# Side-chain swaps in an antibody Fv against a bacterial PPOX class F420-dependent oxidoreductase

Target sequence, the PPOX class F420-dependent oxidoreductase: MPSLDIPSEVAGFIASHRVARLATADAEGVPHAVPICYVFDGKCIYTALDLKPKRVQGRALKRVRNILQNPKVSLVIDDYSEDWSELAYVQLQGNAHLVDDGHEQKLAEALLREKYHQYETLLESGCTVIKITPTNVVSWGQAR

Starting Fv, with the heavy chain (HC) and light chain (LC) each numbered sequentially: VH: QITLKESGPTLVKPTQTLTLTCTFSGFLLNKLEEAISWIRQPPGKALEWLASIDWKDNKYYNPSLKSRLTVTKDTSKNQVVLTMTNMDPVDTATYYCARNYVGRFDYWGQGTLVTVSS VL: DIQMTQSPSSLSTSVGDRVTITCRASQDVDDDVAWYQQKPGKAPKLLIYDAKFLQSGVASRFSGSGSGTDFTFTISSLQPEDVATYFCQQGYGEPPTFGQGTKLEIK

The two are predicted to dock like this:
Amino acid sequence: MPSLDIPSEVAGFIASHRVARLATADAEGVPHAVPICYVFDGKCIYTALDLKPKRVQGRALKRVRNILQNPKVSLVIDDYSEDWSELAYVQLQGNAHLVDDGHEQKLAEALLREKYHQYETLLESGCTVIKITPTNVVSWGQAR
Amino acid sequence: QITLKESGPTLVKPTQTLTLTCTFSGFLLNKLEEAISWIRQPPGKALEWLASIDWKDNKYYNPSLKSRLTVTKDTSKNQVVLTMTNMDPVDTATYYCARNYVGRFDYWGQGTLVTVSS
Amino acid sequence: DIQMTQSPSSLSTSVGDRVTITCRASQDVDDDVAWYQQKPGKAPKLLIYDAKFLQSGVASRFSGSGSGTDFTFTISSLQPEDVATYFCQQGYGEPPTFGQGTKLEIK
């Protein structure tokens, strides 16, 4: 399948923002939504799981368990302002999977550490990384 | 077909170090969220998780036993090794290796009974 | 450690009966609970994962439900081959922990 062609203005909005809301669902369609830090490389979105605060051996986060049962995800990135003429959002649908290639893993970790200074100390090498490949993108307001 | 098998001594004396090997096949321990875990069951008692080692070589230990446990792997031989120091008669149990996948133990070895007595 | 408390500790019932076993976690474990069957002299076998999903190759008479602290395992119609001990297990916290087991027998 060819990759989704995302307009440059929308791609800029996705790349410049720092928090997204990731929606996942289990095989029965029960939804789960969490805020994530992420990086956009122009084609795919990567987000990492922090192993220390909420992850121990034998436990997979709900979003991971959901993605393994149902790869279809949605992502919302938005701006809120009390000046409602400045409201904007991007809504992205995509397929998610866990990164299992060592080269891609190292590239994703590097991009995340570049975007989030805190990850220089908080992001462990070999952490679980989710890759989201967009299949549809909708924008509204100032994100166009 | 996924299989796991435990091997090692069936009798150890108090204070000795136990070394158990898990030999696995049907998967390579190179996929995300795969781990090999060691779990023991004293006769007639509940299962107790001991240690795990995952595909990225992260090692996890039961906090109550951490000072006595070491887990390592050799993926070229499809083996995971558990070492437990300072064995005591209360450590008498059946020791299992199992695959942990996404937080659950989906495949188990047959287990090996280790008796600790003088 | 998160304690998993099963009830009852043993159960004797008839072929064809509905069997219910409960498990209570000492704190919220989300839906990160699995159920295992263990026959004498054998390793445990995974039946249910994530509280409610049936493991591949497991008979449809087995089911599970629950989230948070209270979990239920059900056999809709007991078969002779279901004589075993059944365990719950939480995977939410470190260490992962198991219930004490429920021994199931046929009258």

All complexes were computer models, and the binding outcomes drawn from them were predictions rather than measurements.

## Design 1: LC Asp31 to Phe

LC Asp31, in CDR-L1, formed salt bridges with Lys62 and Arg65 on a target helix. Swapping it for Phe was predicted to reduce affinity, so the starting Fv remained the parent sequence. The variant could not be placed reliably on the target, plausibly because a neutral ring could not replace a carboxylate beside these positive charges.

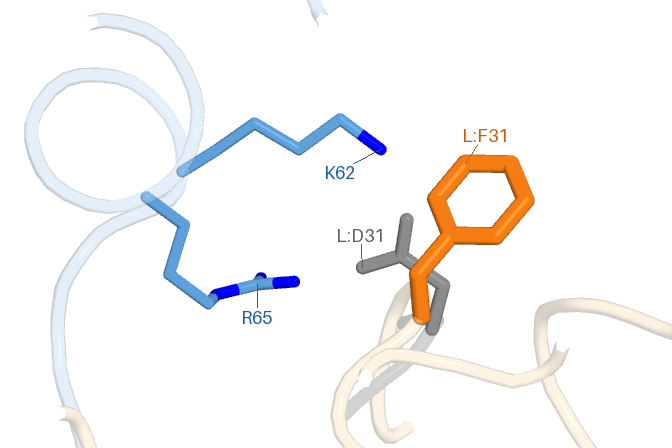
LC Asp31 to Phe laid onto the parent's pose, with the old side chain gray, the new one orange, and target Lys62 and Arg65 blue. In every panel, a dashed line is a polar contact in that particular model; some don't hold up in repeat predictions, and the text doesn't count them.

## Design 2: HC Leu32 to Pro

HC Leu32, in CDR-H1, rested against target Leu98 and Thr128. Pro made the modeled binder hold the target more tightly, and the swap entered the parent sequence. Pro32 kept the contact with target Leu98 and met Asp100 in place of Thr128. Proline restricts the backbone, so it may have steadied the loop in a suitable shape.

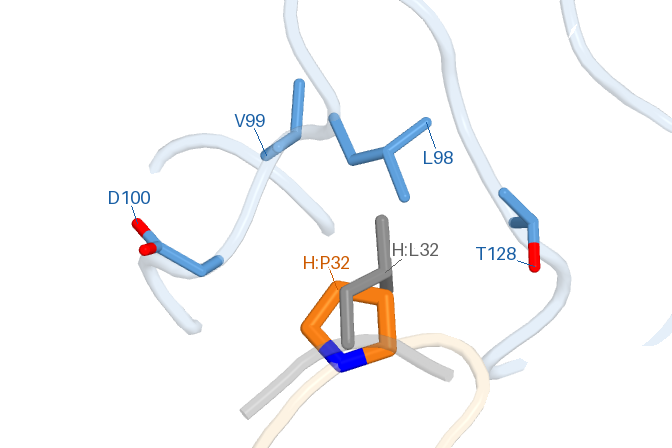
HC Leu32 to Pro, with target Leu98, Val99, Asp100 and Thr128.

## Design 3: HC Val102 to Trp

HC Val102, in CDR-H3, lay against target Ala60, Arg65 and Leu68. The Trp variant's affinity was estimated to be far below that of the parent sequence, and it was dropped. No dependable binding geometry emerged, which suggested that the space beside the target helix was too small for an indole.

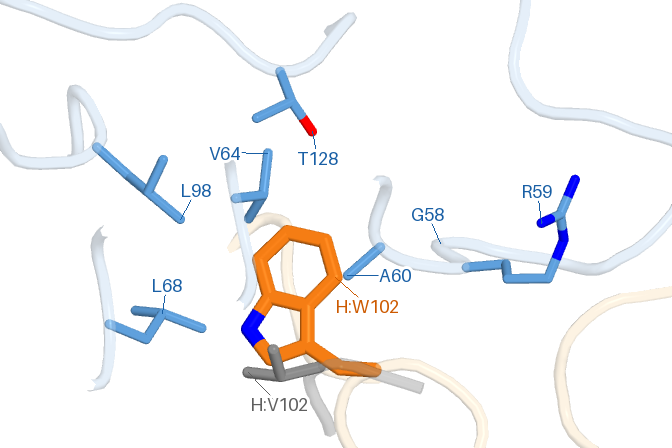
HC Val102 to Trp, with target residues including Ala60, Val64 and Leu68.

## Design 4: LC Asp31 to Gln and LC Lys52 to Tyr

LC Asp31 paired with target Lys62 and Arg65, while LC Lys52, in CDR-L2, formed salt bridges with target Asp26 and Glu28. The predicted outcome of swapping them for Gln and Tyr was a large loss of affinity, and neither swap was kept. The model left the new contacts uncertain. Both swaps removed a complementary charge, but this design could not apportion the loss.

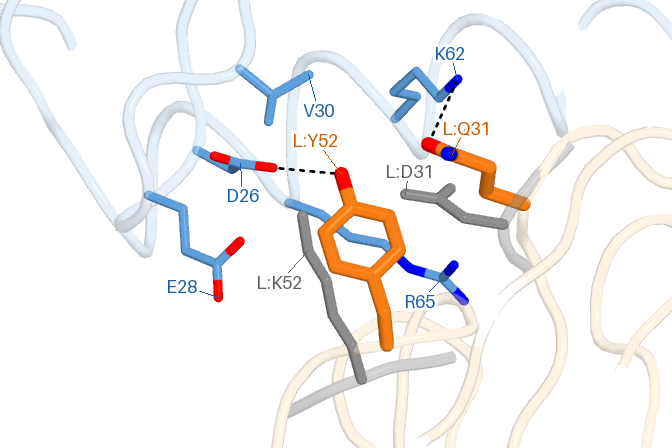
LC Asp31 to Gln and LC Lys52 to Tyr, with target Asp26, Glu28, Lys62 and Arg65.

## Design 5: HC Glu33 to Phe

HC Glu33, in CDR-H1, touched target Thr128 and hydrogen-bonded to it. The Phe variant was expected to bind more loosely than the parent sequence and was set aside. Its ring reached target Gly58, Ala60, Val64, Leu98 and Thr128, but in this background the wider contact apparently did not repay the lost hydrogen bond and charge.

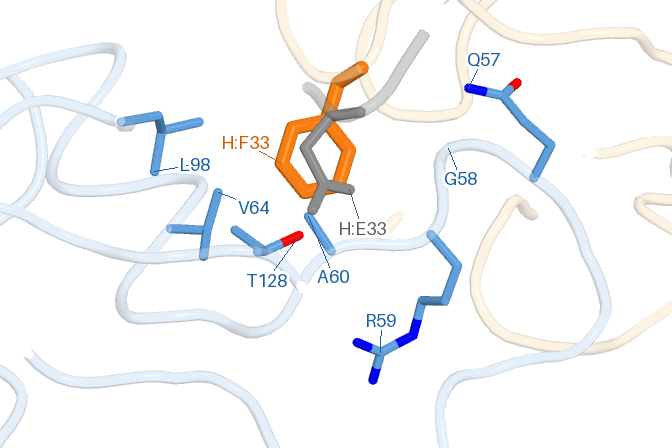
HC Glu33 to Phe, with target Gly58, Ala60, Val64, Leu98 and Thr128.

## Design 6: LC Phe53 to Tyr

LC Phe53, in CDR-L2, lay across target Asp26, Ala27, Glu28 and Gln69. In the modeled complex, Tyr was an affinity-reducing swap, so Phe stayed. Tyr53 kept target Ala27 and Gln69 as neighbors and hydrogen-bonded to the latter, but lost Asp26 and Glu28. Accommodating the hydroxyl may have drawn the ring away from them.

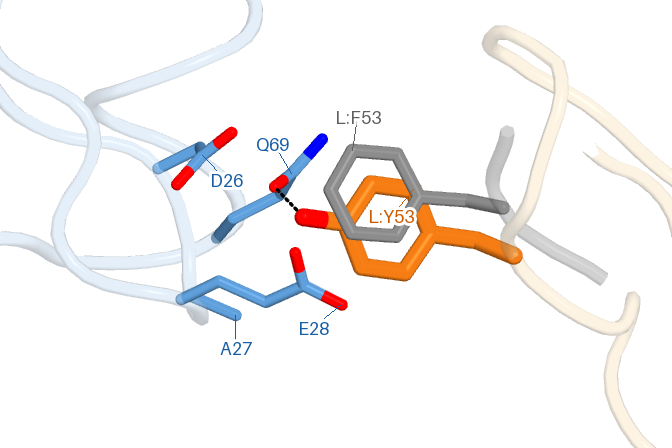
LC Phe53 to Tyr, with target Asp26, Ala27, Glu28 and Gln69.

## Design 7: HC Val102 to Tyr

HC Val102, in contact with target Ala60, Arg65 and Leu68, was next swapped for Tyr. The binder was predicted to stick far less tightly, and Val was retained. As with Trp, no reliable bound arrangement was found, consistent with a site too cramped for an aromatic ring.

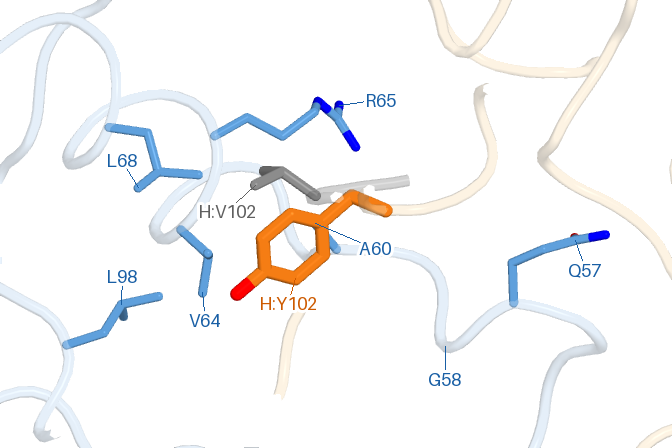
HC Val102 to Tyr, with target Ala60, Val64, Arg65 and Leu68.

## Design 8: LC Lys52 to Tyr

LC Lys52, the partner of target Asp26 and Glu28, was swapped for Tyr on its own. Estimated affinity fell far below that of the parent sequence, which kept Lys. The complex could not be modeled with confidence, but the missing salt bridges were the likely cause. This swap alone could have accounted for the large loss in design 4.

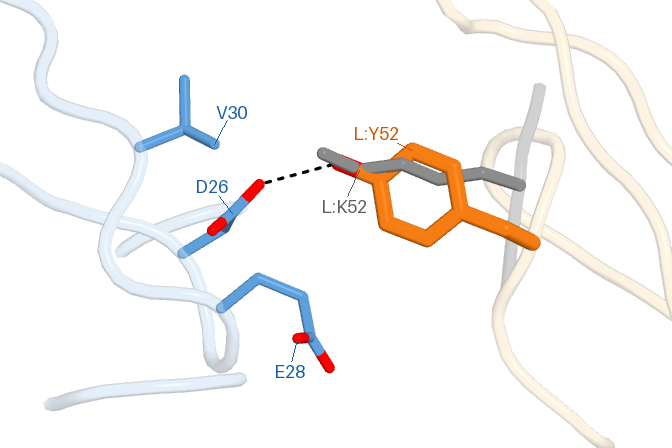
LC Lys52 to Tyr, with target Asp26, Glu28 and Val30.

## Design 9: LC Tyr92 to Ile

LC Tyr92, in CDR-L3, only grazed target Arg59. The prediction for Ile was essentially no change in affinity, and the parent sequence stood. Ile92 grazed the same residue, while HC Tyr60 and LC Glu94 gained contact with target Arg55. The side chain at LC 92 probably contributed little in either form.

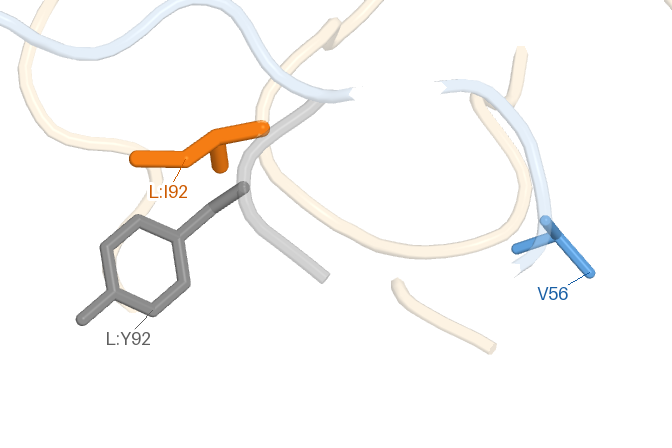
LC Tyr92 to Ile, with target Val56.

## Design 10: HC Asn100 to Pro and LC Gly93 to Pro

HC Asn100, in CDR-H3, brushed target Gly58, and LC Gly93, in CDR-L3, had no lasting target contact. With Pro at both, binding was expected to be far looser than for the parent sequence, and the pair was discarded. The model gave no trustworthy placement, and the sparse original contacts did not explain the loss. Either proline may have distorted its loop.

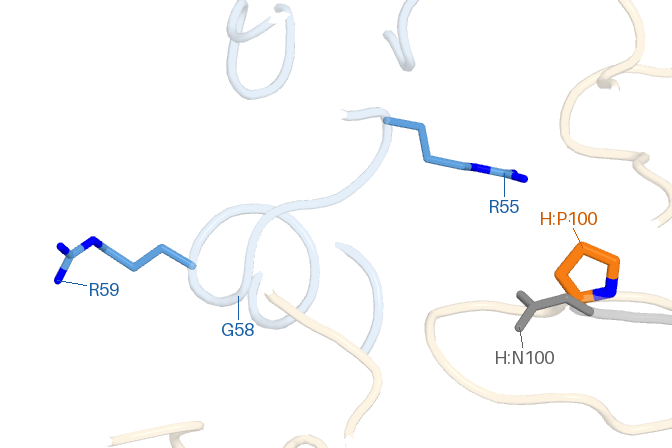
HC Asn100 to Pro, with target Arg55, Gly58 and Arg59.

## Design 11: LC Phe53 to Ser

LC Phe53 covered target Asp26, Ala27, Glu28 and Gln69. Swapping it for Ser lowered the computed affinity, so Phe again stayed. Ser53 scarcely reached target Gln69, and LC Lys52 lost its packing against target Glu28. Together with design 6, this suggested that the patch preferred a broad, nonpolar ring.

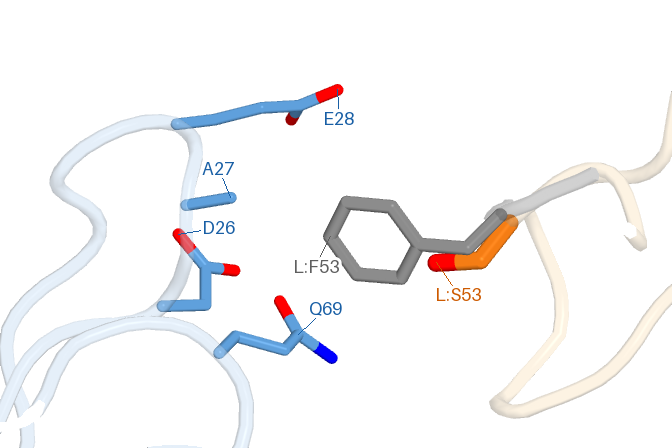
LC Phe53 to Ser, with target Asp26, Ala27, Glu28 and Gln69.

## Design 12: LC Gly93 to Phe

LC Gly93, which made no consistent contact with the target, was swapped for Phe. The modeled binder held on about as before, and the swap was not adopted. Phe93 only skimmed target Arg55 and Val56, and LC Asp50 lost its hydrogen bond to target Gln69. The ring probably buried too little surface to matter.

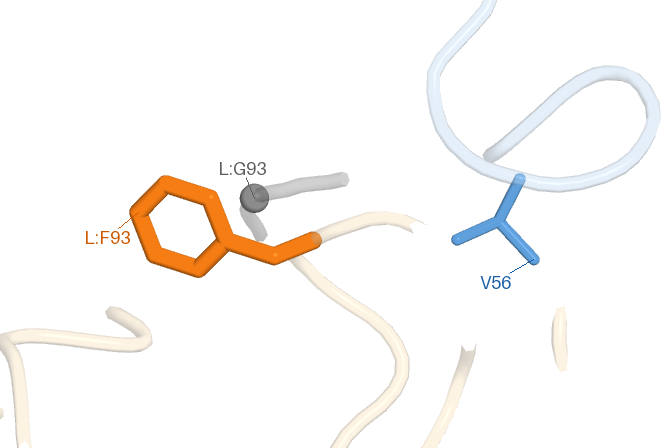
LC Gly93 to Phe, with target Val56.

## Design 13: LC Glu94 to Ile

LC Glu94, in CDR-L3, leaned on target Val56. The Ile variant's estimated affinity was close to that of the parent sequence, which was left unchanged. Ile94 touched target Gln57 instead, apparently an even trade along the same loop.

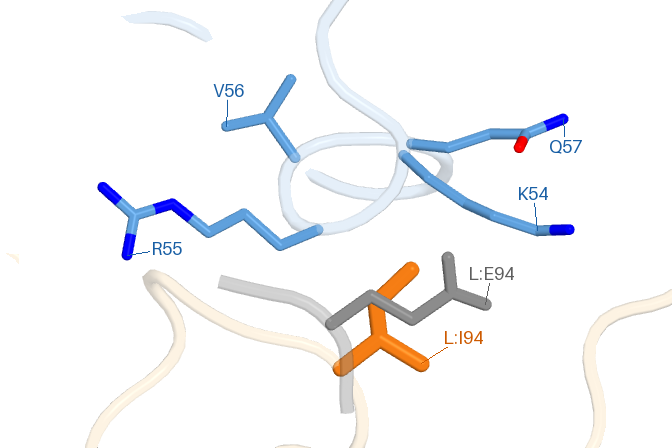
LC Glu94 to Ile, with target Lys54, Arg55, Val56 and Gln57.

## Design 14: LC Asp32 to Tyr

LC Asp32, in CDR-L1, sat against target Arg65 without forming a salt bridge. The predicted outcome for Tyr was a gain of affinity, and it joined the parent sequence. Tyr32 packed against target Arg59 and Arg65 and hydrogen-bonded to Arg65 and the Ala60 backbone.

Elsewhere, LC Asp30 lost its salt bridge to target Arg65, and LC Asp50 its hydrogen bond to target Gln69. Tyrosine offers arginine a flat surface as well as a hydroxyl, a combination that probably outweighed those losses.

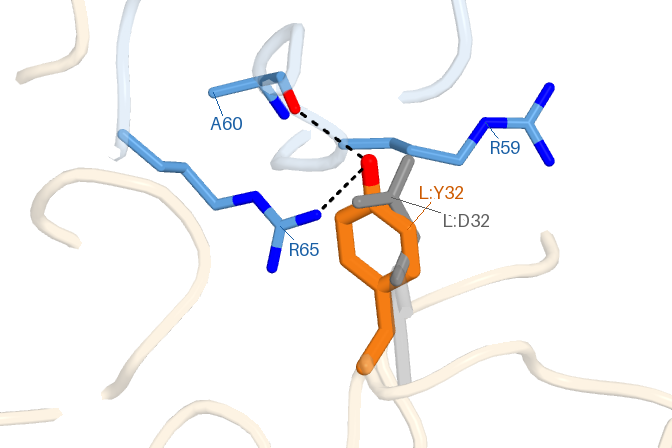
LC Asp32 to Tyr, with target Arg59, Ala60 and Arg65.

## Design 15: HC Glu33 to Phe and HC Trp55 to Lys

HC Glu33 now touched target Val64, while HC Trp55, in CDR-H2, made only glancing contact with target Gly126. With Phe and Lys in their places, binding was expected to be far tighter than for the parent sequence, and both swaps were carried forward.

Phe33 nestled among target Leu49, Gly58, Arg59, Ala60, Val64 and Leu98, a largely nonpolar patch, and Lys55 formed salt bridges with target Asp100 and Asp101. HC Lys56 gained a hydrogen bond to the target Asp100 backbone but lost its packing against Gly126, as LC Asp50 did against target Arg65.

Phe33 alone had fared worse in design 5, when Glu33 still hydrogen-bonded to target Thr128. The difference could have come from Lys55, the new LC Tyr32 background, or both, so neither swap could take sole credit.

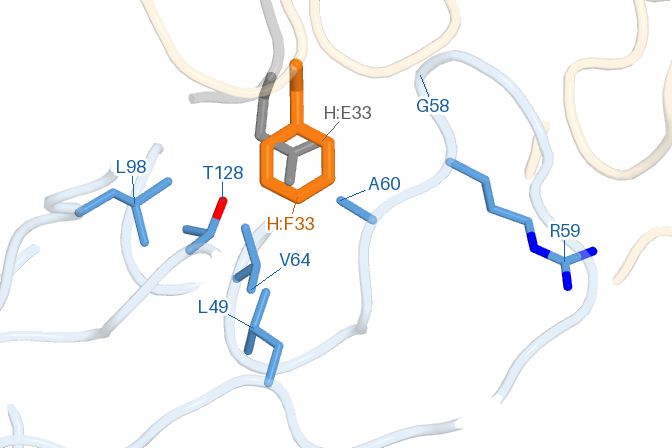
HC Glu33 to Phe, with target Leu49, Gly58, Arg59, Ala60, Val64 and Leu98.

## Design 16: HC Val102 to Thr and HC Gly103 to Ala

In CDR-H3, HC Val102 contacted target Arg65 and Leu68, and HC Gly103 shared a backbone hydrogen bond with target Gly58. Swapping them for Thr and Ala was predicted to reduce affinity, and neither was kept.

Ala103 preserved the backbone bond, but Thr102 only brushed target Gly58 and Leu68. HC Lys55 lost its salt bridges and HC Pro32 its contact with target Asp100, although HC Phe33 and HC Lys56 gained packing against target Thr128 and Gly126, respectively. Polar Thr may have suited the site poorly, or the added methyl of Ala may have shifted the binder.

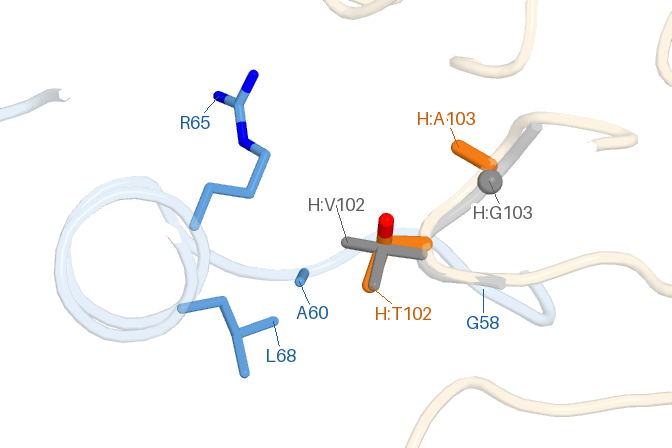
HC Val102 to Thr and HC Gly103 to Ala, with target Gly58, Ala60, Arg65 and Leu68.

## The preferred sequence and what the target favored

Design 15 ranked highest, with predicted binding far stronger than that of the starting Fv. It carried HC Leu32 to Pro, HC Glu33 to Phe, HC Trp55 to Lys and LC Asp32 to Tyr, and its interface was modeled with confidence.

Final sequence: VH: QITLKESGPTLVKPTQTLTLTCTFSGFLLNKPFEAISWIRQPPGKALEWLASIDKKDNKYYNPSLKSRLTVTKDTSKNQVVLTMTNMDPVDTATYYCARNYVGRFDYWGQGTLVTVSS VL: DIQMTQSPSSLSTSVGDRVTITCRASQDVDDYVAWYQQKPGKAPKLLIYDAKFLQSGVASRFSGSGSGTDFTFTISSLQPEDVATYFCQQGYGEPPTFGQGTKLEIK

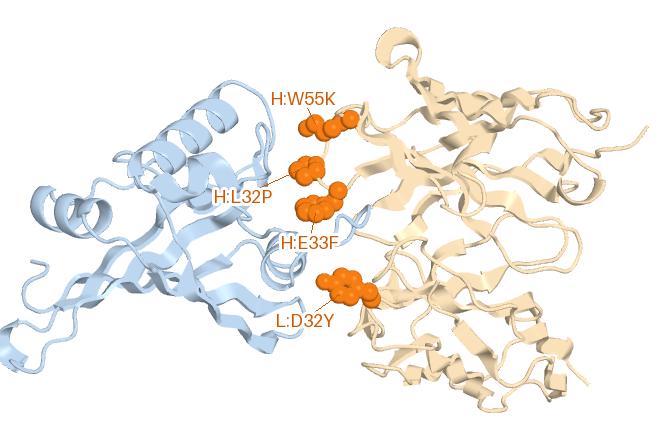
The whole final complex, with the target pale blue, the binder pale orange and the swapped side chains as orange spheres.

The predictions favored charges matched to each part of the target: acidic LC Asp31 and LC Asp50 at target Arg65, and basic LC Lys52 at target Asp26 and Glu28. They also favored, as a pair, HC Lys55 at target Asp100 and Asp101 and HC Phe33 on the patch around target Val64 and Leu98.

Shape mattered as well. The models preferred rigid Pro at HC 32, compact nonpolar Val at HC 102, a plain phenyl ring at LC 53 and a hydrogen-bonding Tyr at LC 32. Single swaps at LC 92 to 94 made little difference. The changes to avoid, by these predictions, were aromatic bulk at HC 102, an aromatic ring in place of the charge at LC 31 or LC 52, a hydroxyl-bearing side chain at LC 53, paired prolines at HC 100 and LC 93, and Thr with Ala at HC 102 and 103.